A helical minibinder against a plant glutaredoxin domain

The surface the binder covers is formed mainly by two helical stretches of the target and their adjoining loops, and mixes sulfur-containing and aliphatic side chains with serines and basic residues. The target is a glutaredoxin domain-containing protein from Pentapetalae, and the binder, 77 residues long, meets it with two helices.

Target sequence: MDLITSMVAERPVVIFSKSTCCLSHSMTTLIRSFGANPTIYELDEMTNGQPIESALLQMGCQPSVPAVFIGQKFIGGSKRVMSLHLRNELVPLLINARAIWI

Starting binder: EEEDEEERAKRAEIAERAFRTMAIFAATFIRLISRRGKSPEERRKAFERFFREFREVVKEEGEVADEIFDAFMRMIQ

Co-folded model of the target and the binder:
Amino acid sequence: MDLITSMVAERPVVIFSKSTCCLSHSMTTLIRSFGANPTIYELDEMTNGQPIESALLQMGCQPSVPAVFIGQKFIGGSKRVMSLHLRNELVPLLINARAIWI
Amino acid sequence: EEEDEEERAKRAEIAERAFRTMAIFAATFIRLISRRGKSPEERRKAFERFFREFREVVKEEGEVADEIFDAFMRMIQ
């Protein structure tokens, strides 16, 4: 079982973060502003954080955080999420994953 | 030329979203950094990645994006 796959299973939105990363927390705030309740993994506060970070890096997420998953699909880091938001494409992804209610 | 109003409105909508996004990120960064008592140098470093990435995204959305970025840079100096 892929470690990341198990961590995002059955969770509409997952954000991998670090408590020291202001950009990850800004991303969390942005997503919450639409009414979503993301599951947050603060990797620097987890005993198994290093294997998780290594897996994110292997997926091509560099820097490793923030890493945003919507509907169990890797959406991308901060740049990609910002781009989706500016194009009005972020909220539809959240709705489709049932991360936010009507 | 006939489509200038529609294109102008579309760019204005993108610019408004970019400004609001910038405001959210800036407010979040300031709140987090202020609570941690960071030095001016540490504050600049924390914003560095955000500004680099945001500028790239905003530039991809056209010339209006450059205007917003310049206004924000003046605000934080």
């Amino acid at each position: 079982m892929d470690l990341i796959t198990s961590m995002v299973a059955e969770r509409p939105v997952v954000i991998f973060s670090k408590s020291t990363c202001c950009l990850s927390h800004s991303m969390t705030t942005l997503i919450r502003s639409f009414g979503a309740n993301p599951t947050i993994y603060e990797l620097d506060e987890m005993t198994n954080g290093q294997p998780i970070e290594s897996a994110l890096l292997q997926m091509g997420c560099q820097p490793s955080v923030p890493a945003v998953f919507i509907g169990q699909k890797f959406i991308g880091g901060s740049k990609r999420v910002m781009s989706l938001h500016l194009r009005n494409e972020l909220v539809p992804l959240l709705i489709n994953a049932r991360a936010i209610w009507i | 030329e006939e489509e200038d109003e529609e294109e102008r409105a579309k760019r204005a909508e993108i610019a408004e979203r970019a400004f609001r996004t910038m405001a959210i990120f800036a407010a979040t960064f300031i709140r987090l950094i202020s609570r941690r008592g960071k030095s001016p140098e540490e504050r600049r470093k924390a914003f560095e990645r955000f500004f680099r990435e945001f500028r790239e995204v905003v530039k991809e959305e056209g010339e209006v994006a450059d205007e917003i970025f310049d206004a924000f840079m003046r605000m934080i100096q």

All structures here, and all verdicts on whether binding improves, weakens or holds, come from computation rather than measurement. Mutations are always in the binder, and each variant is made from and compared with the incumbent, the best design so far.

The first variant, p.Arg17Tyr in helix 1, is a poorer predicted binder. Arg17 hydrogen-bonds to the backbone of the target's Leu86 and lies against Leu86 and Asn88. With tyrosine the binder cannot be placed reliably, perhaps because a rigid ring cannot reproduce arginine's flexible reach to that backbone.

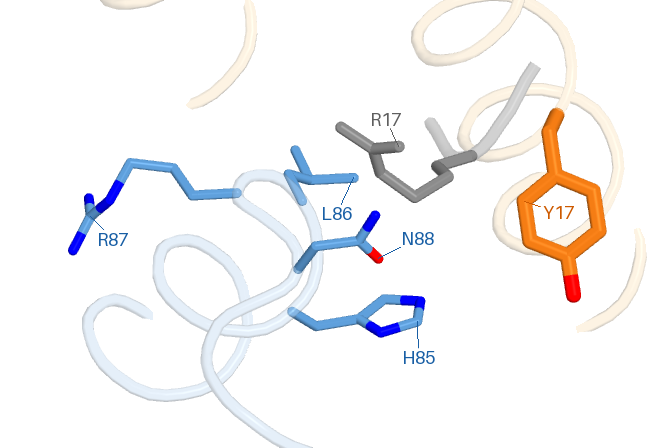
The p.Arg17Tyr variant overlaid on the earlier pose near the target's His85, Leu86 and Asn88, with the old side chain gray, the new one orange and target residues blue. The close-ups each come from a single predicted structure, whose polar contacts are dashed; only those that persist from model to model count as bonds in the text.

In helix 2, p.Arg49Gln is expected to hurt. Arg49 touches the target's Leu23 and Pro63 and hydrogen-bonds to the backbone of Val65. Glutamine, shorter and uncharged, may fall short of that backbone, and the modelled complex becomes uncertain.

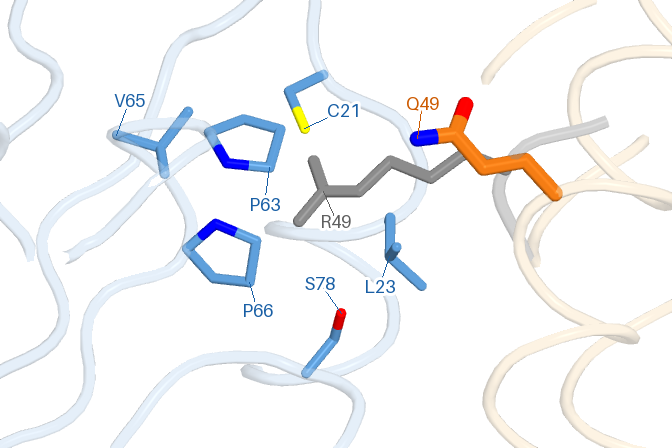
The p.Arg49Gln variant overlaid on the earlier pose near the target's Leu23, Pro63 and Val65.

With p.Phe29Tyr, in helix 1, the design is a poorer predicted binder. Phe29 rests on the target's Cys22, Leu23 and Ser26, whereas the variant has no dependable placement. The added hydroxyl may be awkward to accommodate with these neighbors.

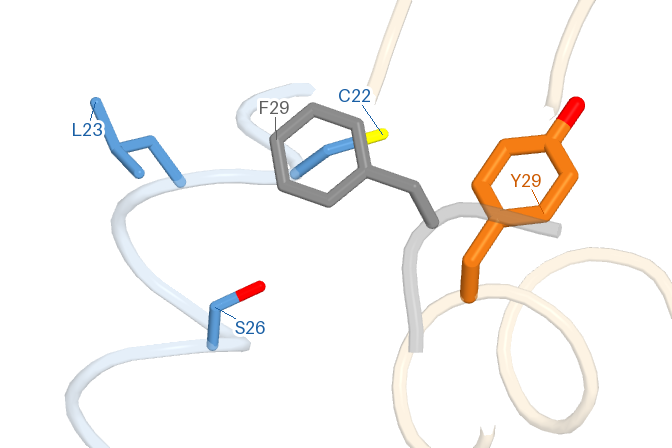
The p.Phe29Tyr site with the target's Cys22, Leu23 and Ser26.

The combination p.Phe29Tyr/p.Leu32Phe/p.Phe54Pro is a better predicted binder and becomes the incumbent. Tyr29 only grazes the target's Cys22. Further along helix 1, Leu32 reached the target's Cys22 and His25, and Phe32 extends that coverage to Thr20 and Cys21. In helix 2, Pro54 keeps phenylalanine's contact with the target's Met82.

Other contacts shift too. The binder's Thr21 gives up its hydrogen bond to the target's His85 and meets Met82, Arg17 gains His85, Ile24 gains Thr29, and Phe25 loses Leu30. The broader ring at position 32 is a plausible contributor, but no single mutation can take the credit, and one that is unfavorable alone is carried along.

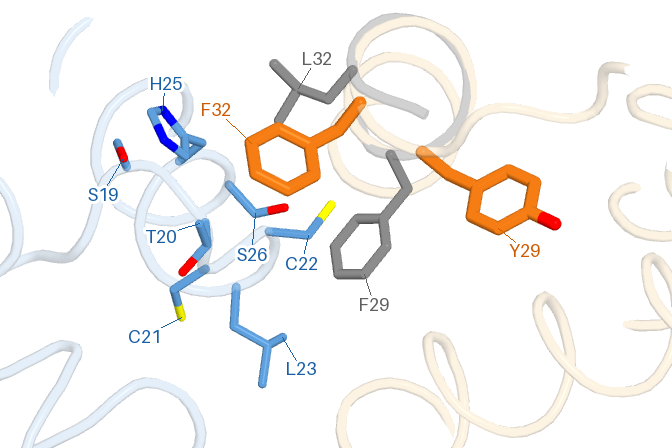
The p.Leu32Phe and p.Phe29Tyr sites with the target's Thr20, Cys21, Cys22, Leu23, His25 and Ser26.

Next, p.Tyr29Leu is expected to help, and it is kept. Leucine settles against the target's Cys22, which tyrosine only brushed. A smaller, wholly nonpolar side chain seems to fit this spot better.

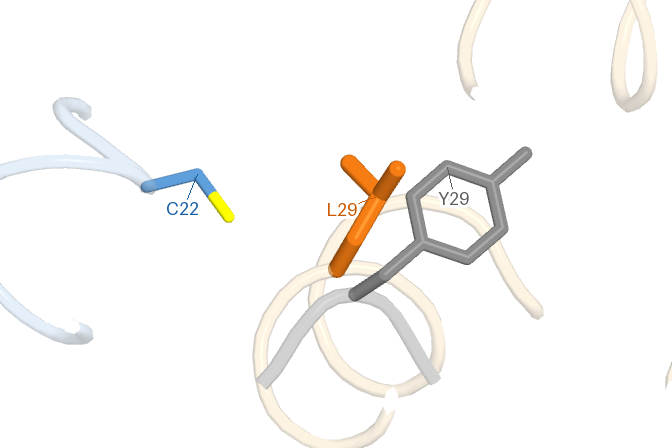
The p.Tyr29Leu site with the target's Cys22.

In helix 2, p.Val57Leu gives a much poorer predicted binder. Val57 nestles among the target's Lys79, Met82 and Ser83, and leucine leaves the binder's position unresolved. Both are hydrophobic, so the likely problem is leucine's extra length in a tight space.

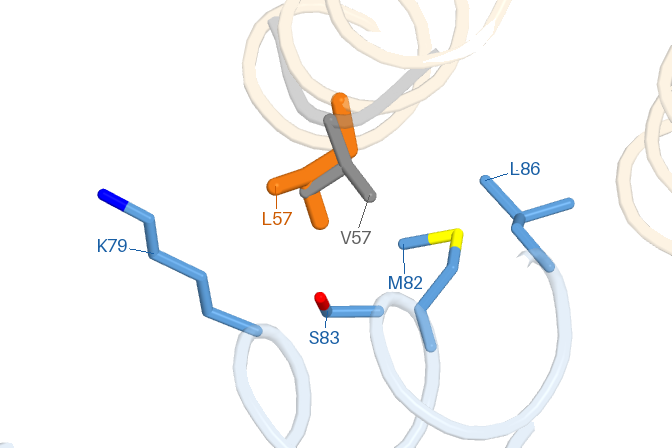
The p.Val57Leu site with the target's Lys79, Met82, Ser83 and Leu86.

At the N-terminus, p.Glu1Ser yields a better predicted binder and is carried forward. Neither residue makes a lasting contact with the target, so the contacts do not explain the gain.

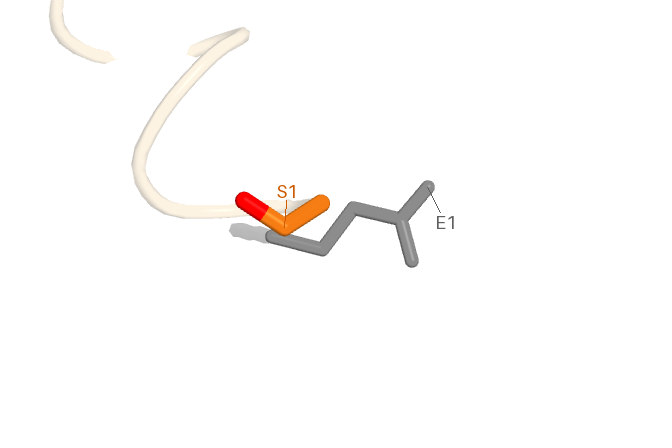
The p.Glu1Ser site, with no target residue close enough to be drawn.

Together, p.Phe25Pro/p.Phe50Tyr/p.Glu53Leu are expected to hurt badly. In the incumbent, Phe25 in helix 1 covers the target's Leu23, Ser26 and Met27. In helix 2, Phe50 touches the target's Cys22 and Leu23, and Glu53 hydrogen-bonds to Ser78 while lying along Lys79. No trustworthy complex emerges for the variant. Proline removes a ring and may distort the helix, tyrosine adds polarity, and leucine cannot make the hydrogen bond, but their effects cannot be separated.

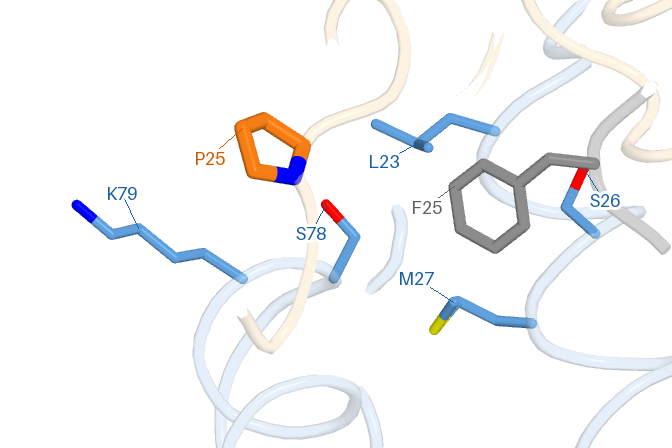
The p.Phe25Pro site overlaid on the earlier pose near the target's Leu23, Ser26 and Met27.

Tried with Ser1 in place, p.Val57Leu is again a far poorer predicted binder. Valine's fit against the target's Lys79, Met82 and Ser83 gives way to an uncertain arrangement, as before.

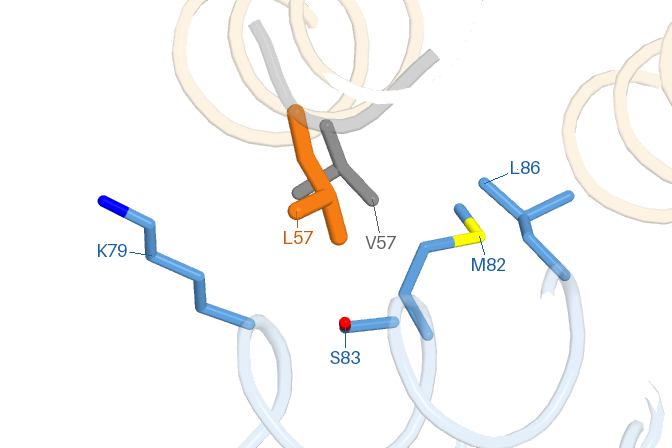
The p.Val57Leu site in the Ser1 design, with the target's Lys79, Met82, Ser83 and Leu86.

The mutation p.Glu53Asp is expected to hurt severely. Glu53 reaches from helix 2 to the target's Ser78 and Lys79, and with aspartate the binder finds no clear placement. Since the charge is unchanged, reach seems to matter: a carboxylate one methylene closer to the backbone may miss the serine.

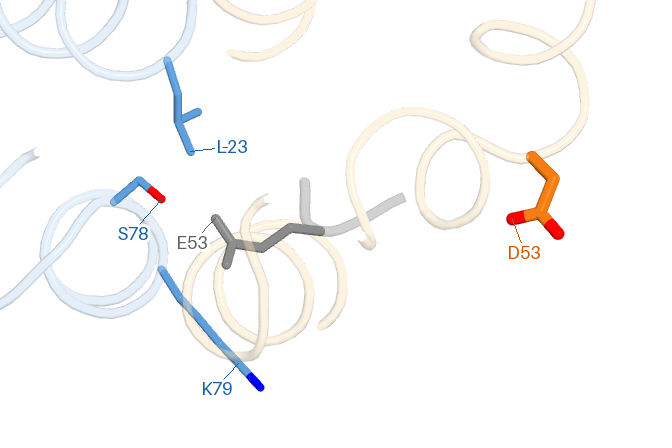
The p.Glu53Asp variant overlaid on the earlier pose near the target's Leu23, Ser78 and Lys79.

With p.Lys45Arg, in helix 2, predicted binding is essentially unchanged, and the incumbent stands. Neither residue engages the target steadily, and the positive charge is preserved.

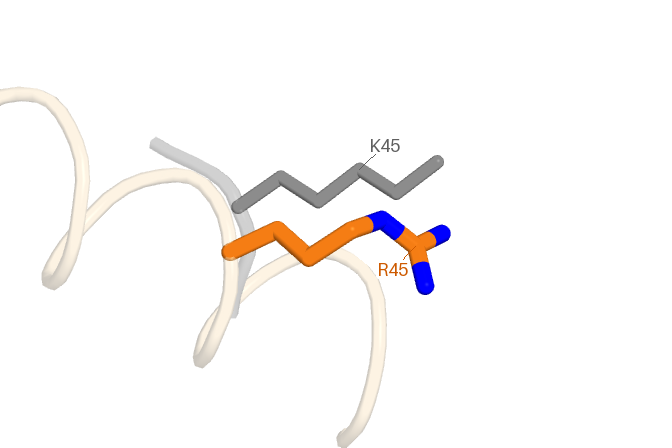
The p.Lys45Arg site, with no target residue near enough to show.

The variant p.Glu53Tyr is a much poorer predicted binder. Glutamate's hold on the target's Ser78 and Lys79 is replaced by a doubtful docking. Tyrosine can hydrogen-bond but is bulky and neutral. Taken with aspartate, this suggests that the site needs both glutamate's length and its carboxylate.

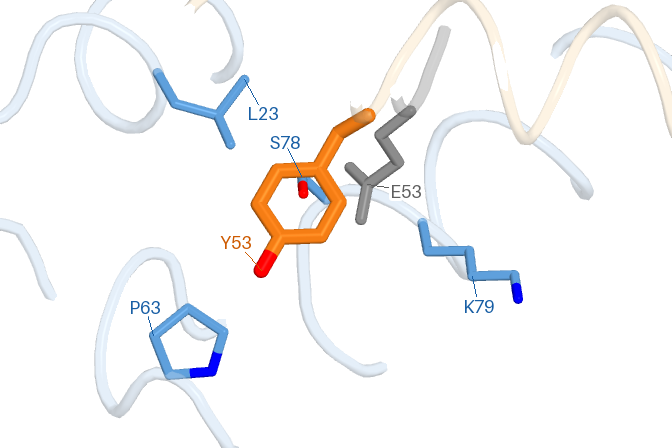
The p.Glu53Tyr site with the target's Leu23, Pro63, Ser78 and Lys79.

In helix 2, p.Phe50Asp/p.Pro54Val/p.Glu61Tyr is expected to hurt greatly. Beforehand, Phe50 lies on the target's Cys22 and Leu23, and Pro54 on Met82. The binder's Glu61 touches the target's Leu86, hydrogen-bonds to Ser83 and forms a salt bridge with Arg87. The variant cannot be positioned with confidence. Placing a charge against a nonpolar patch and removing a salt bridge could each be costly, though no mutation is isolated here.

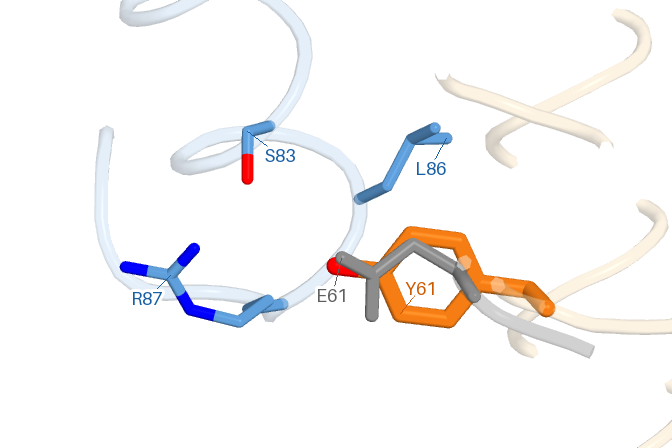
The p.Glu61Tyr site with the target's Ser83, Leu86 and Arg87.

In helix 1, p.Ala23Met makes a better predicted binder, which becomes the incumbent. Neither alanine nor methionine has a steady contact with the target, but the binder's Ala18 now meets the target's Leu86, and Glu61 sits closer against Ser83. The benefit may be indirect, through a small adjustment of the binder's helices.

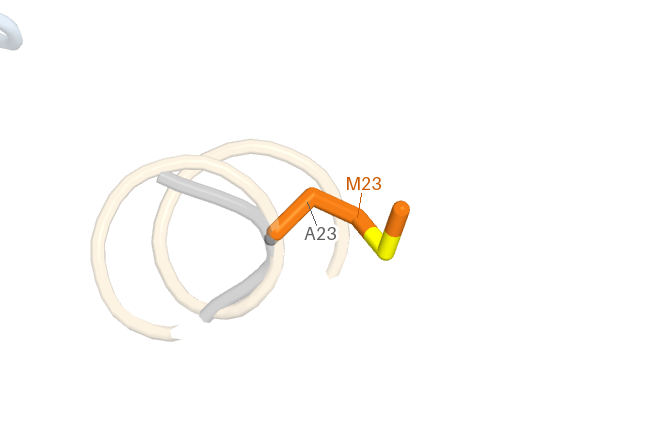
The p.Ala23Met site, with no target residue within drawing distance.

On the Met23 background, p.Val57Leu is once more expected to hurt badly. Valine still adjoins the target's Lys79, Met82 and Ser83, and leucine still leaves the complex ill defined. The same result in different backgrounds supports a local limit on size or shape.

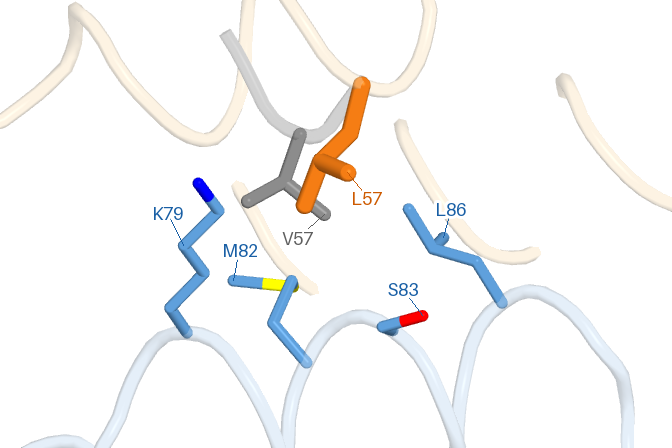
The p.Val57Leu site in the Met23 design, with the target's Lys79, Met82, Ser83 and Leu86.

Introducing p.Ala18Leu in helix 1 gives a poorer predicted binder. Leucine touches the target's Leu86 as alanine does, but the binder's Glu61 loses its close packing with the target's Ser83. The extra bulk may hold this end of the binder slightly away.

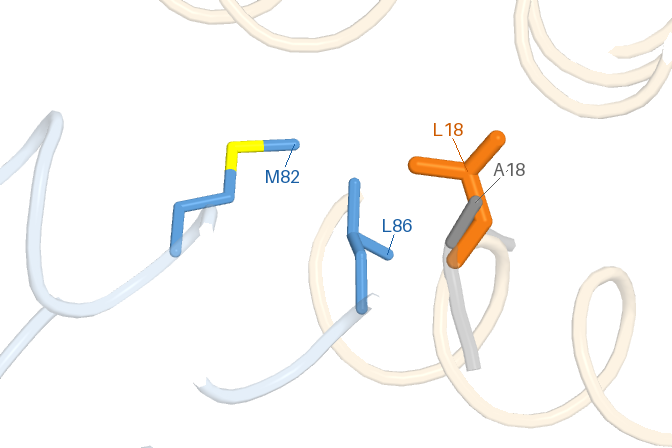
The p.Ala18Leu site with the target's Met82 and Leu86.

Also in helix 1, p.Phe32Lys is expected to hurt considerably. Lysine keeps contact with the target's Cys22 and His25 and hydrogen-bonds to His25, while the binder's Thr21 regains its hydrogen bond to the target's His85. However, the ring's contacts with the target's Thr20 and Cys21 are lost. The new polar bonds apparently cannot replace a broad nonpolar face.

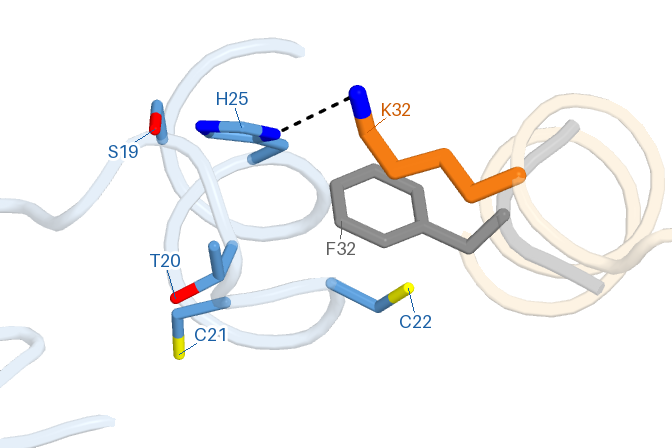
The p.Phe32Lys site with the target's Thr20, Cys21, Cys22 and His25.

The best design overall carries p.Glu1Ser/p.Ala23Met/p.Phe29Leu/p.Leu32Phe/p.Phe54Pro. It is a far better predicted binder than the starting design, and its interface is modelled with confidence.

Final binder: SEEDEEERAKRAEIAERAFRTMMIFAATLIRFISRRGKSPEERRKAFERFFREPREVVKEEGEVADEIFDAFMRMIQ

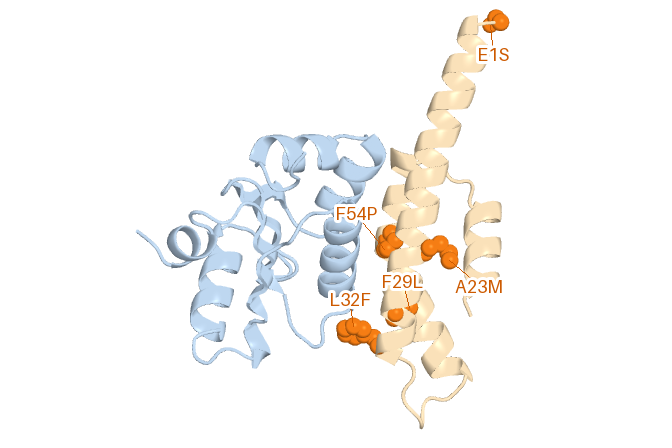
The whole final complex, with the target pale blue, the binder pale orange and side chains that differ from the start as orange spheres.

The predictions favor nonpolar cover for the target's surface from Thr20 to Met27: an aromatic ring at binder position 32 and leucine in preference to tyrosine at 29. The binder's Phe25 and Phe50 also cover this patch, though neither was changed alone. Around the target's Met82 and Leu86, compact side chains are favored, valine at binder position 57 and alanine at 18. The binder's Pro54 also meets the target's Met82, but its own contribution is unknown.

Among polar residues, the predictions favor glutamate at binder position 53 for the target's Ser78 and Lys79, and arginine at 17 for the backbone of His85 and Leu86. The binder's Glu56 and Glu61 complement the target's Lys79 and Ser83, without separate tests. Arginine is preferred to glutamine at 49, although its early contacts are absent from the final interface, and the binder's Ser1 and Met23 are favored without steady contact. The changes expected to hurt, and so to avoid, are added bulk at 18 or 57, lysine at 32, and shortened or aromatic replacements for the long charged side chains that reach the target.